Engineer: The target, a SWIM-type domain-containing protein from an uncultured Caudovirales phage, is: MKDVTMGIEWRTVQLFLEVDGVCEVEIDADNNSKVRCTCKSFSTVARCKHVKHVKKSMSENGGNYSISIPENVDEEEAFAAMGDTKLFRDFIIKYGKVEVLD

The starting nanobody is: QVQLVESVGGLVQPGDSLRLSCAASGPNFSVLGLAWFRQVPGKEREFVSHINWNGKTYYADSVEGRFTISRDSAKRTVYLQMNTLAPEDTAAYYCAASNLIFMNPYRESEYNSWGQGTLVTVSS

The two are predicted to dock like this:
């Protein structure tokens, strides 16, 4: 869903498994400098280990969070997902790897 | 796995033009990041150009304005049009592909499929 008040279109780039469920780290579709997470810690204090992990990976990769496209995906589905943040979230949920942090 | 095969390169004179092509086989061509790199023997392989899934292009400063990358999804082919060639453009040219989303197009390590290379010689 687009944030109408800020104009930010968030895309899910990484899933993390925690005791109480799955957390999603999202990056602004137009600007890699804005990163958030759906976890309770982030909603409470705007900081969490998930965002820290993703930001560290980005800093080591020139500001980008790279995501591999699995060979077993449908090409039309992948192409459509790359152009639409809602479809991209569905794509990441379906095909993405879920990480577990210590 | 994507397999990449470059066209035959060539020997040309300074000021000439040459077009390289690279045929891709394997999955997901339309969503790949595609690039050309080049290497002069004894030097590190260097970035030349990249085209993203959405058609955005990137160029090394040394070739911008002279080289054009493009692709044809129906033919599953990426092209490098090289204009105003100079002796310093002499190199082995490599086609490269990445299955990474949001990759750094300039970084050689982000590309996971490579062609065998093709020699372009611009006479001095």
């Amino acid at each position: 869903m687009k944030d109408v008040t800020m104009g930010i279109e968030w895309r899910t780039v990484q899933l993390f498994l925690e005791v109480d469920g799955v957390c999603e780290v999202e990056i602004d579709a137009d600007n890699n400098s804005k990163v958030r997470c759906t976890c309770k810690s982030f909603s409470t204090v705007a900081r969490c280990k998930h965002v820290k992990h993703v930001k560290k990976s980005m800093s080591e990769n020139g500001g980008n969070y790279s995501i591999s496209i699995p060979e077993n995906v449908d090409e039309e589905e992948a192409f459509a997902a790359m152009g639409d943040t809602k479809l991209f979230r569905d794509f990441i949920i379906k095909y993405g790897k879920v990480e577990v942090l210590d | 796995q994507v397999q990449l095969v470059e066209s035959v390169g060539g020997l040309v004179q300074p000021g000439d033009s040459l077009r390289l092509s690279c045929a891709a086989s394997g999955p997901n061509f339309s969503v790949l990041g595609l690039a050309w790199f080049r290497q002069v023997p004894g030097k590190e392989r260097e970035f030349v150009s990249h085209i993203n899934w959405n058609g955005k292009t990137y160029y090394a400063d040394s070739v911008e304005g002279r080289f054009t990358i493009s692709r044809d999804s129906a033919k599953r082919t990426v092209y490098l049009q090289m204009n105003t060639l100079a002796p310093e453009d002499t190199a082995a040219y490599y086609c490269a592909a990445s299955n990474l989303i949001f990759m750094n197009p300039y970084r050689e390590s982000e590309y996971n499929s490579w062609g065998q290379g093709t020699l372009v010689t611009v006479s001095s």

Where do they meet?

Analyst: The binder's CDR3 runs along the target's N61–I69 stretch and reaches R11 and F88. CDR1 and CDR2 sit against the target helix bearing E75, F79 and M82. Numbering is sequential along each chain, not by antibody convention. All structures and binding effects here are computed, not measured.

Engineer: Binder N28, in CDR1, hydrogen-bonds to the target's P70 backbone and, through its own backbone, to E75. Does N28H undermine the fit?

Analyst: No, it keeps pace in the predictions. Histidine retains the E75 bond, rests against target E71 and E75, and bonds to the V73 backbone instead, apparently an even trade. The starting design remains the baseline.

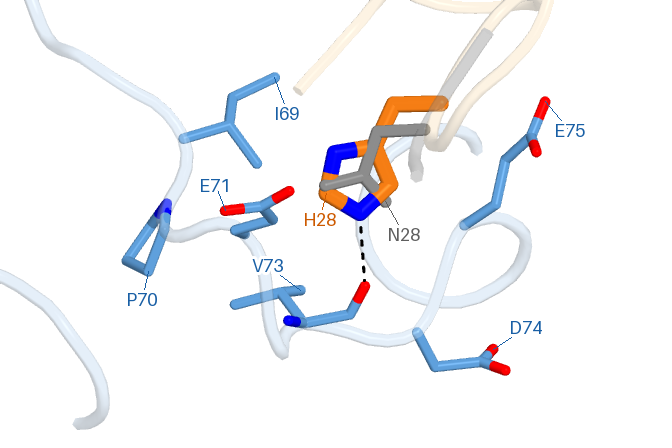
N28H near target P70, E71, V73 and E75, with the old side chain gray, the new one orange and target residues blue. Dashes in these pictures mark polar contacts in a single prediction; the text follows the consensus of the predictions, so the two can differ.

Engineer: Binder L100, in CDR3, lies against target S66 and S68. Is binding gained or reduced with L100G?

Analyst: Predicted binding is reduced, with no reliable placement on the target. Glycine removes the side chain and probably loosens the loop.

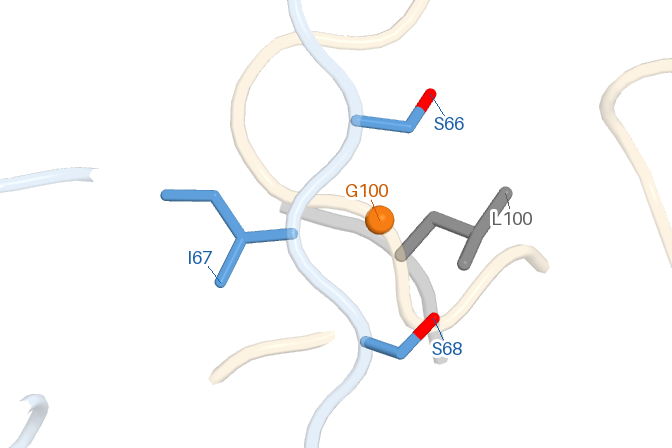
L100G beside target S66, I67 and S68.

Engineer: In CDR3, N99 bonds to the target's I69 backbone, and F102 contacts target R11, I67 and F88. Is N99E+F102L a gain or a loss?

Analyst: Seemingly a large loss, and the modelled pose is uncertain. Glutamate cannot donate a hydrogen bond as asparagine does, and leucine covers less surface than phenylalanine. Either could be responsible.

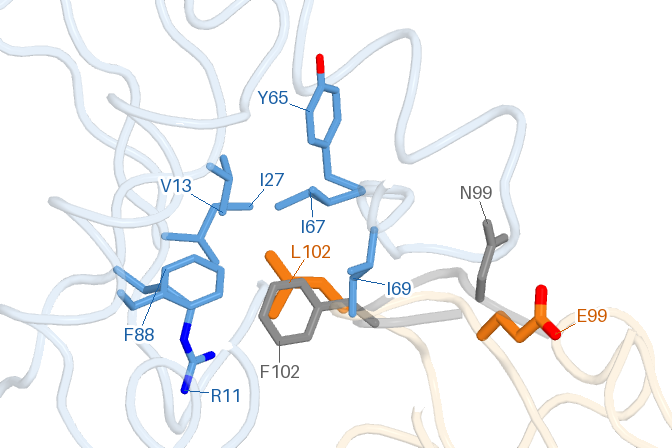
N99E+F102L near target R11, I67, I69 and F88.

Engineer: F102Y+N104I changes that same phenylalanine and a CDR3 asparagine that only grazes target N61, G62 and N64. Is this a stronger or weaker candidate?

Analyst: Predicted to be weaker, without a dependable pose. The added hydroxyl may fit poorly, or isoleucine may not suit those polar neighbours.

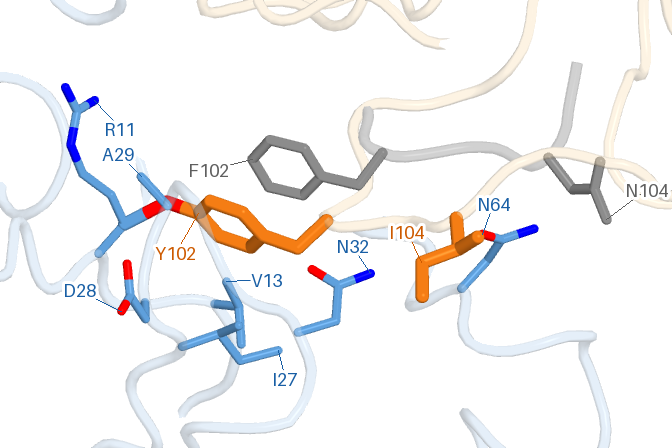
F102Y+N104I near target R11, I27, N32 and N64.

Engineer: In CDR1, P27 touches target E71, and the F29 backbone bonds to target E75. Could P27R+F29W give a tighter hold?

Analyst: No, a looser hold is expected, and no clear pose emerges. Arginine looks suited to these acidic residues, but losing proline's rigidity or adding tryptophan's bulk could distort the loop.

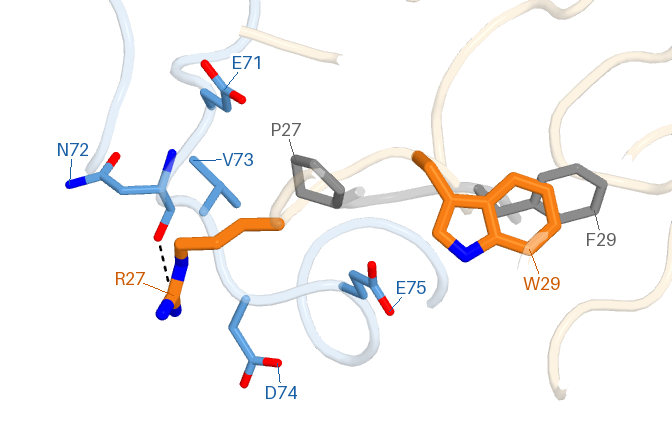
P27R+F29W beside target E71 through E75.

Engineer: Back to L100, against the target's two serines. Does L100R undermine what the baseline does well?

Analyst: No, it builds on it, with a large predicted gain. Arginine hydrogen-bonds to target S66 and S68, so a long polar side chain seems to suit them better than leucine or glycine. Binder M103 and N104 also gain bonds to target N64 and N61, though binder N28 loses its P70 bond. This mutant becomes the baseline.

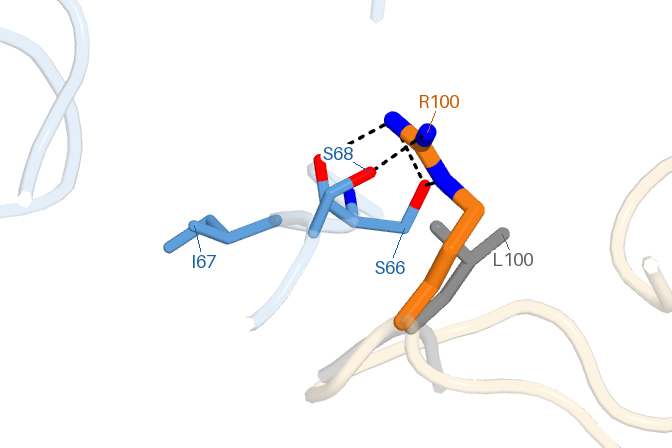
L100R beside target S66, I67 and S68.

Engineer: In CDR3, I101 nestles among target I67, I69, M82 and F88. R107 bonds to target E60 and N61, and E110 to N61 and S66. Is binding gained or reduced with I101Y+R107F+E110D?

Analyst: Sharply reduced in the prediction, with no trustworthy pose. Phenylalanine cannot make arginine's hydrogen bonds and aspartate may fall short, but I cannot separate their effects from tyrosine's.

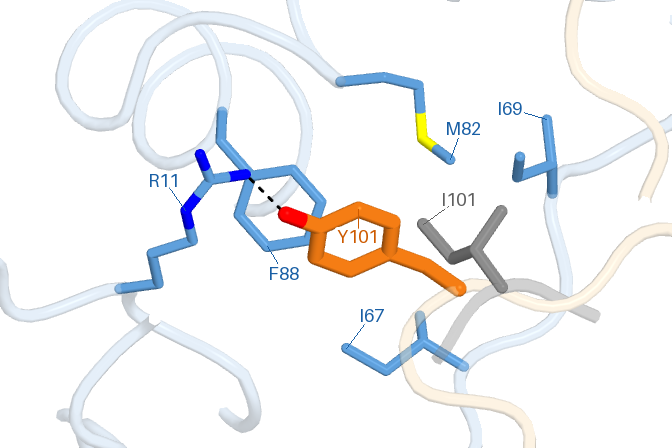
I101Y, one of this mutant's edits, among target R11, I67, I69, M82 and F88.

Engineer: I101Y+F102R replaces both residues that contact target I67 and F88. Gain or loss?

Analyst: Seemingly a large loss of predicted binding. Y101 keeps the backbone pairing with target I67 and bonds to R11, but no longer touches I69. R102 leaves phenylalanine's contacts for bonds to target N32 and N64. Lost hydrophobic packing may contribute, though these contacts hardly explain so steep a fall.

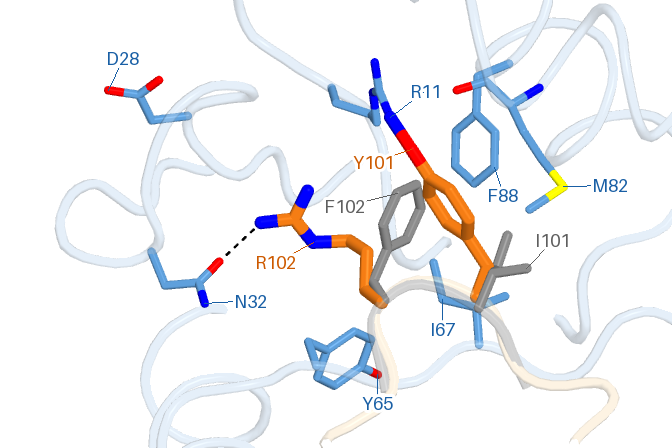
I101Y+F102R near target R11, N32, I67, M82 and F88.

Engineer: N99 bonds to target I69, I101 fills the hydrophobic patch, and N104 now bonds to target N61 and touches N64. Is N99Y+I101L+N104L stronger or weaker?

Analyst: Much weaker, the predictions suggest, and its placement is unresolved. Two asparagines lose their amides while the side chain in the patch changes shape, and any of these could matter.

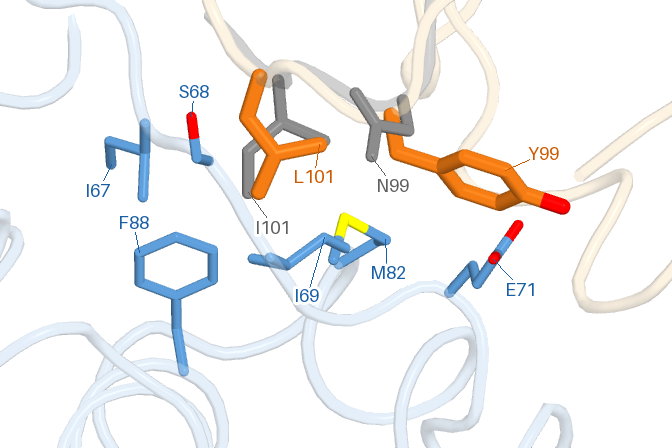
N99Y and I101L near target I67, I69, M82 and F88.

Engineer: Could N99T+M103S+E110L tighten the hold? Besides N99's bonds to target I69, this involves M103, whose backbone bonds to target N64, and E110, which bonds to N61 and S66.

Analyst: No, the predicted hold is far looser, with no convincing pose. Threonine may be too short to replace asparagine, and leucine cannot make glutamate's bonds.

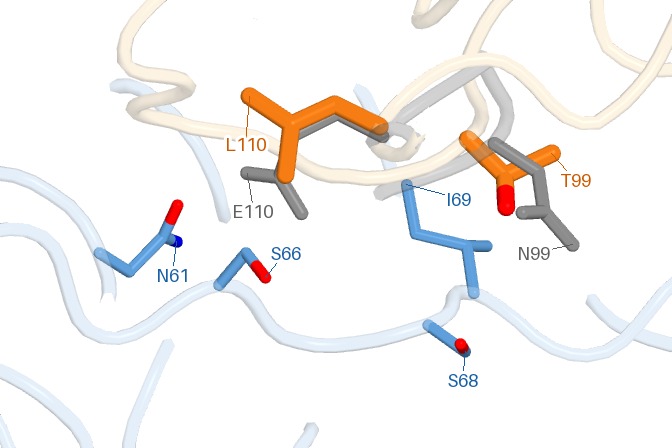
N99T and E110L, overlaid on the baseline's pose, near target N61, S66 and I69.

Engineer: V31, in CDR1, fits against target I69, A78, F79 and M82. N99 still bonds to I69, and F102 touches R11, I67 and F88. Does V31I+N99T+F102T undermine that?

Analyst: Yes, severely in the predictions, leaving the pose in doubt. Isoleucine could crowd a snug site, while the threonines give up an amide and an aromatic ring. None can be singled out.

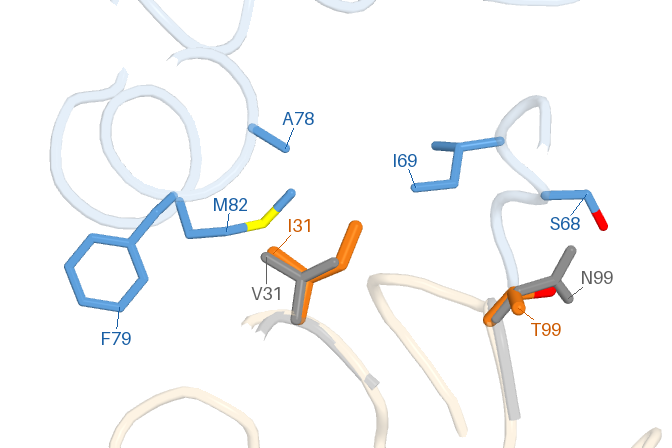
V31I and N99T near target I69, A78, F79 and M82.

Engineer: S30, in CDR1, bonds to target E75, while I101 and F102 cover the patch around I67 and F88. Is binding gained or reduced with S30R+I101Y+F102R?

Analyst: Gained, by prediction, making this the baseline. R30 lies along target E75 and F79. Y101 bonds to R11 while keeping all of isoleucine's packing, including I69. R102 touches target I27 and bonds to D28, N31, N32 and N64.

Only S30R separates this from the much weaker I101Y+F102R, so it makes the difference in this setting. Its length and positive charge may steady CDR1 on the acidic helix, letting CDR3 seat better.

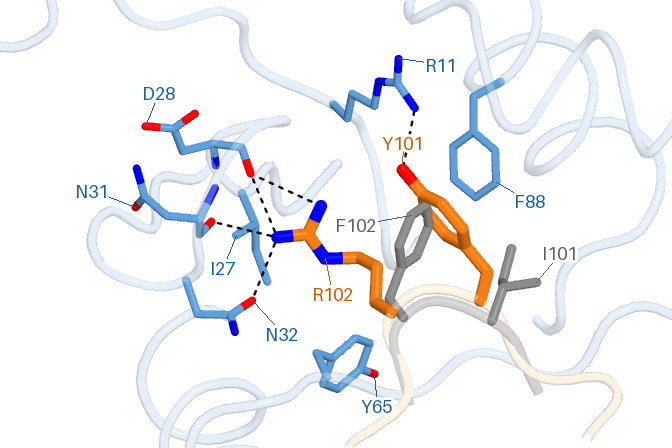
I101Y and F102R near target R11, I27, D28, N31, N32 and F88.

Engineer: W53, in CDR2, covers target F79, M82 and G83. Is W53N a gain or a loss?

Analyst: Seemingly a large loss in the modelled complex. Asparagine bonds to the target's G83 backbone, but the packing disappears, as do the backbone bonds from binder N28 and F29 to target E75. The broad ring probably braces the binder against this helix.

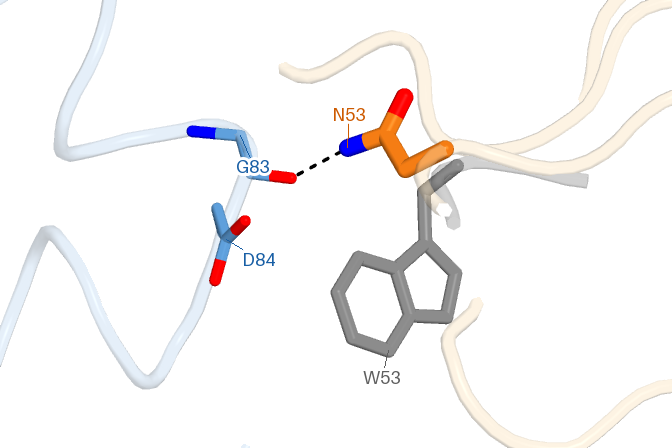
W53N near target G83 and D84, with the earlier binder overlaid on the new pose.

Engineer: Binder N28 now bonds to target E71 and E75. R107 bonds to the target's E60 backbone and touches N61. Is N28L+R107N stronger or weaker?

Analyst: It is expected to be far weaker, with no settled pose. Leucine gives up a side-chain bond and asparagine has less reach, which may weaken both ends of the interface at once.

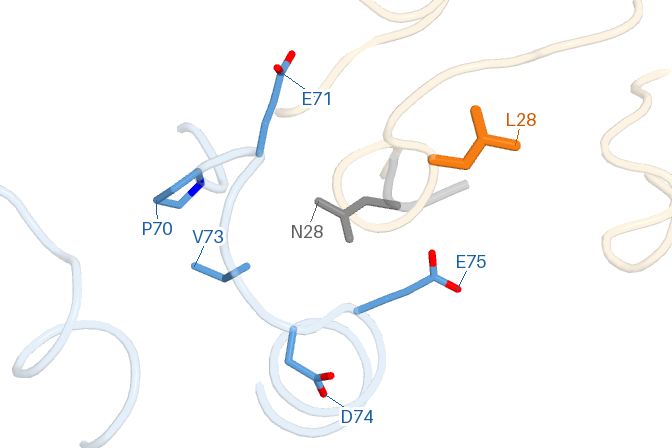
N28L, overlaid on the baseline's pose, beside target P70, E71 and E75.

Engineer: N28L+M103A+R107N also trims M103, whose backbone bonds to target N64. Could that give a tighter hold than the baseline?

Analyst: No, the computed hold is again far looser and the pose unreliable. Alanine does not rescue the other two edits.

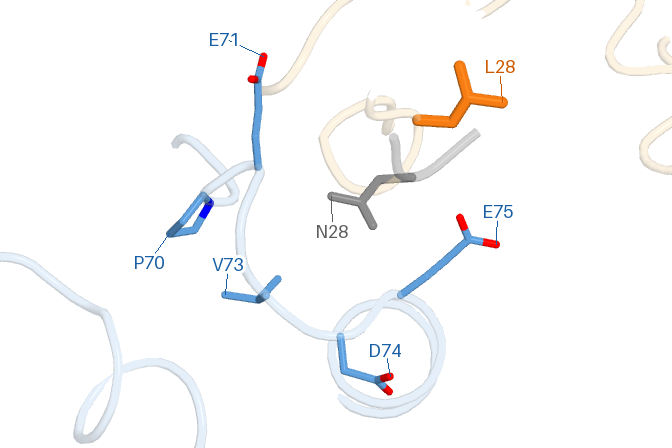
N28L from the triple mutant, overlaid on the baseline's pose, near target E71, V73 and E75.

Engineer: G55, in CDR2, has no stable target contact. M103 bonds to target N64, and R107 contacts E60 and N61. Does G55E+M103A+R107N undermine the baseline?

Analyst: No, predicted binding keeps pace, and the baseline stands. A103 preserves the backbone bond, N107 bonds to target N61, and E55 makes no lasting contact. Binder R100 picks up bonds to target S66, while N99 loses one to I69. So M103A and R107N are tolerable in this combination.

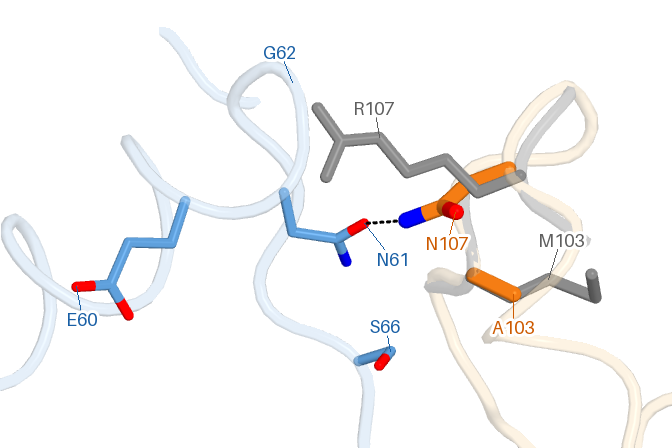
M103A and R107N near target E60, N61, G62 and S66.

Engineer: N28L+G55E changes the asparagine bonded to target E71 and E75, plus that glycine with no steady contact. Is binding gained or reduced?

Analyst: A gain is predicted, and this becomes the baseline. L28 keeps the backbone bond to target E75 and lies against I69 and E71, while Y101 loses its I69 contact. Binder framework residue R76 gains a salt bridge to target E75. E55 still has no steady partner.

Leucine may benefit from covering I69, but neither edit appears alone. Both much weaker mutants with N28L contain R107N and lack G55E, so its value seems to depend on context.

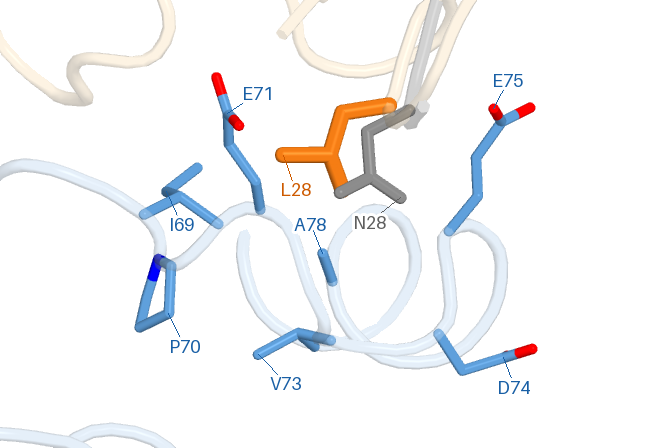
N28L beside target I69, E71, E75 and A78.

Engineer: Which design is best overall?

Analyst: That one, carrying N28L+S30R+G55E+L100R+I101Y+F102R. It is predicted to bind far better than the start, with a confidently modelled interface. Its sequence is: QVQLVESVGGLVQPGDSLRLSCAASGPLFRVLGLAWFRQVPGKEREFVSHINWNEKTYYADSVEGRFTISRDSAKRTVYLQMNTLAPEDTAAYYCAASNRYRMNPYRESEYNSWGQGTLVTVSS

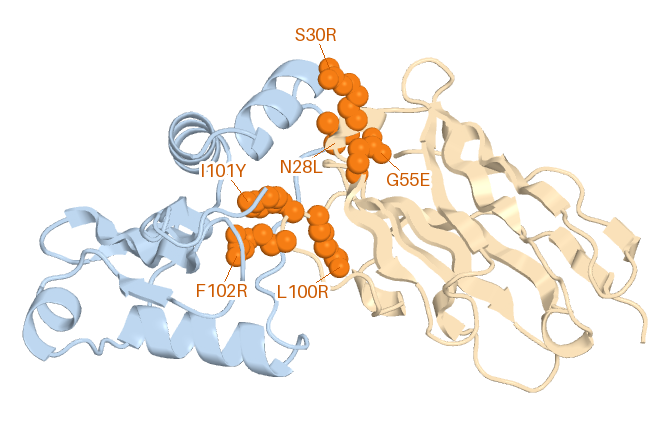
The whole final complex, target pale blue and binder pale orange, with side chains that differ from the start as orange spheres.

Engineer: What does this target want from a binder?

Analyst: The predictions favor a CDR3 that pairs its backbone with target I67 and I69, with asparagine at 99 and arginine at 100 beside target S68. Y101 covers the hydrophobic patch and bonds to target R11, while R102 reaches the polar D28–N32 loop, a pair favored only alongside R30. Polar side chains at binder 104, 107 and 110 engage the region around target N61.

On the helix, they favor compact V31 and broad W53 against target F79 and M82, with binder R30 and R76 forming salt bridges to target E76 and E75, respectively. Binder L28 suits target I69, at least with E55 and R107 present.

They disfavor glycine at 100 and trading W53's ring for a small polar group. Replacing N99 or E110 also looks risky, though that evidence comes only from combined edits.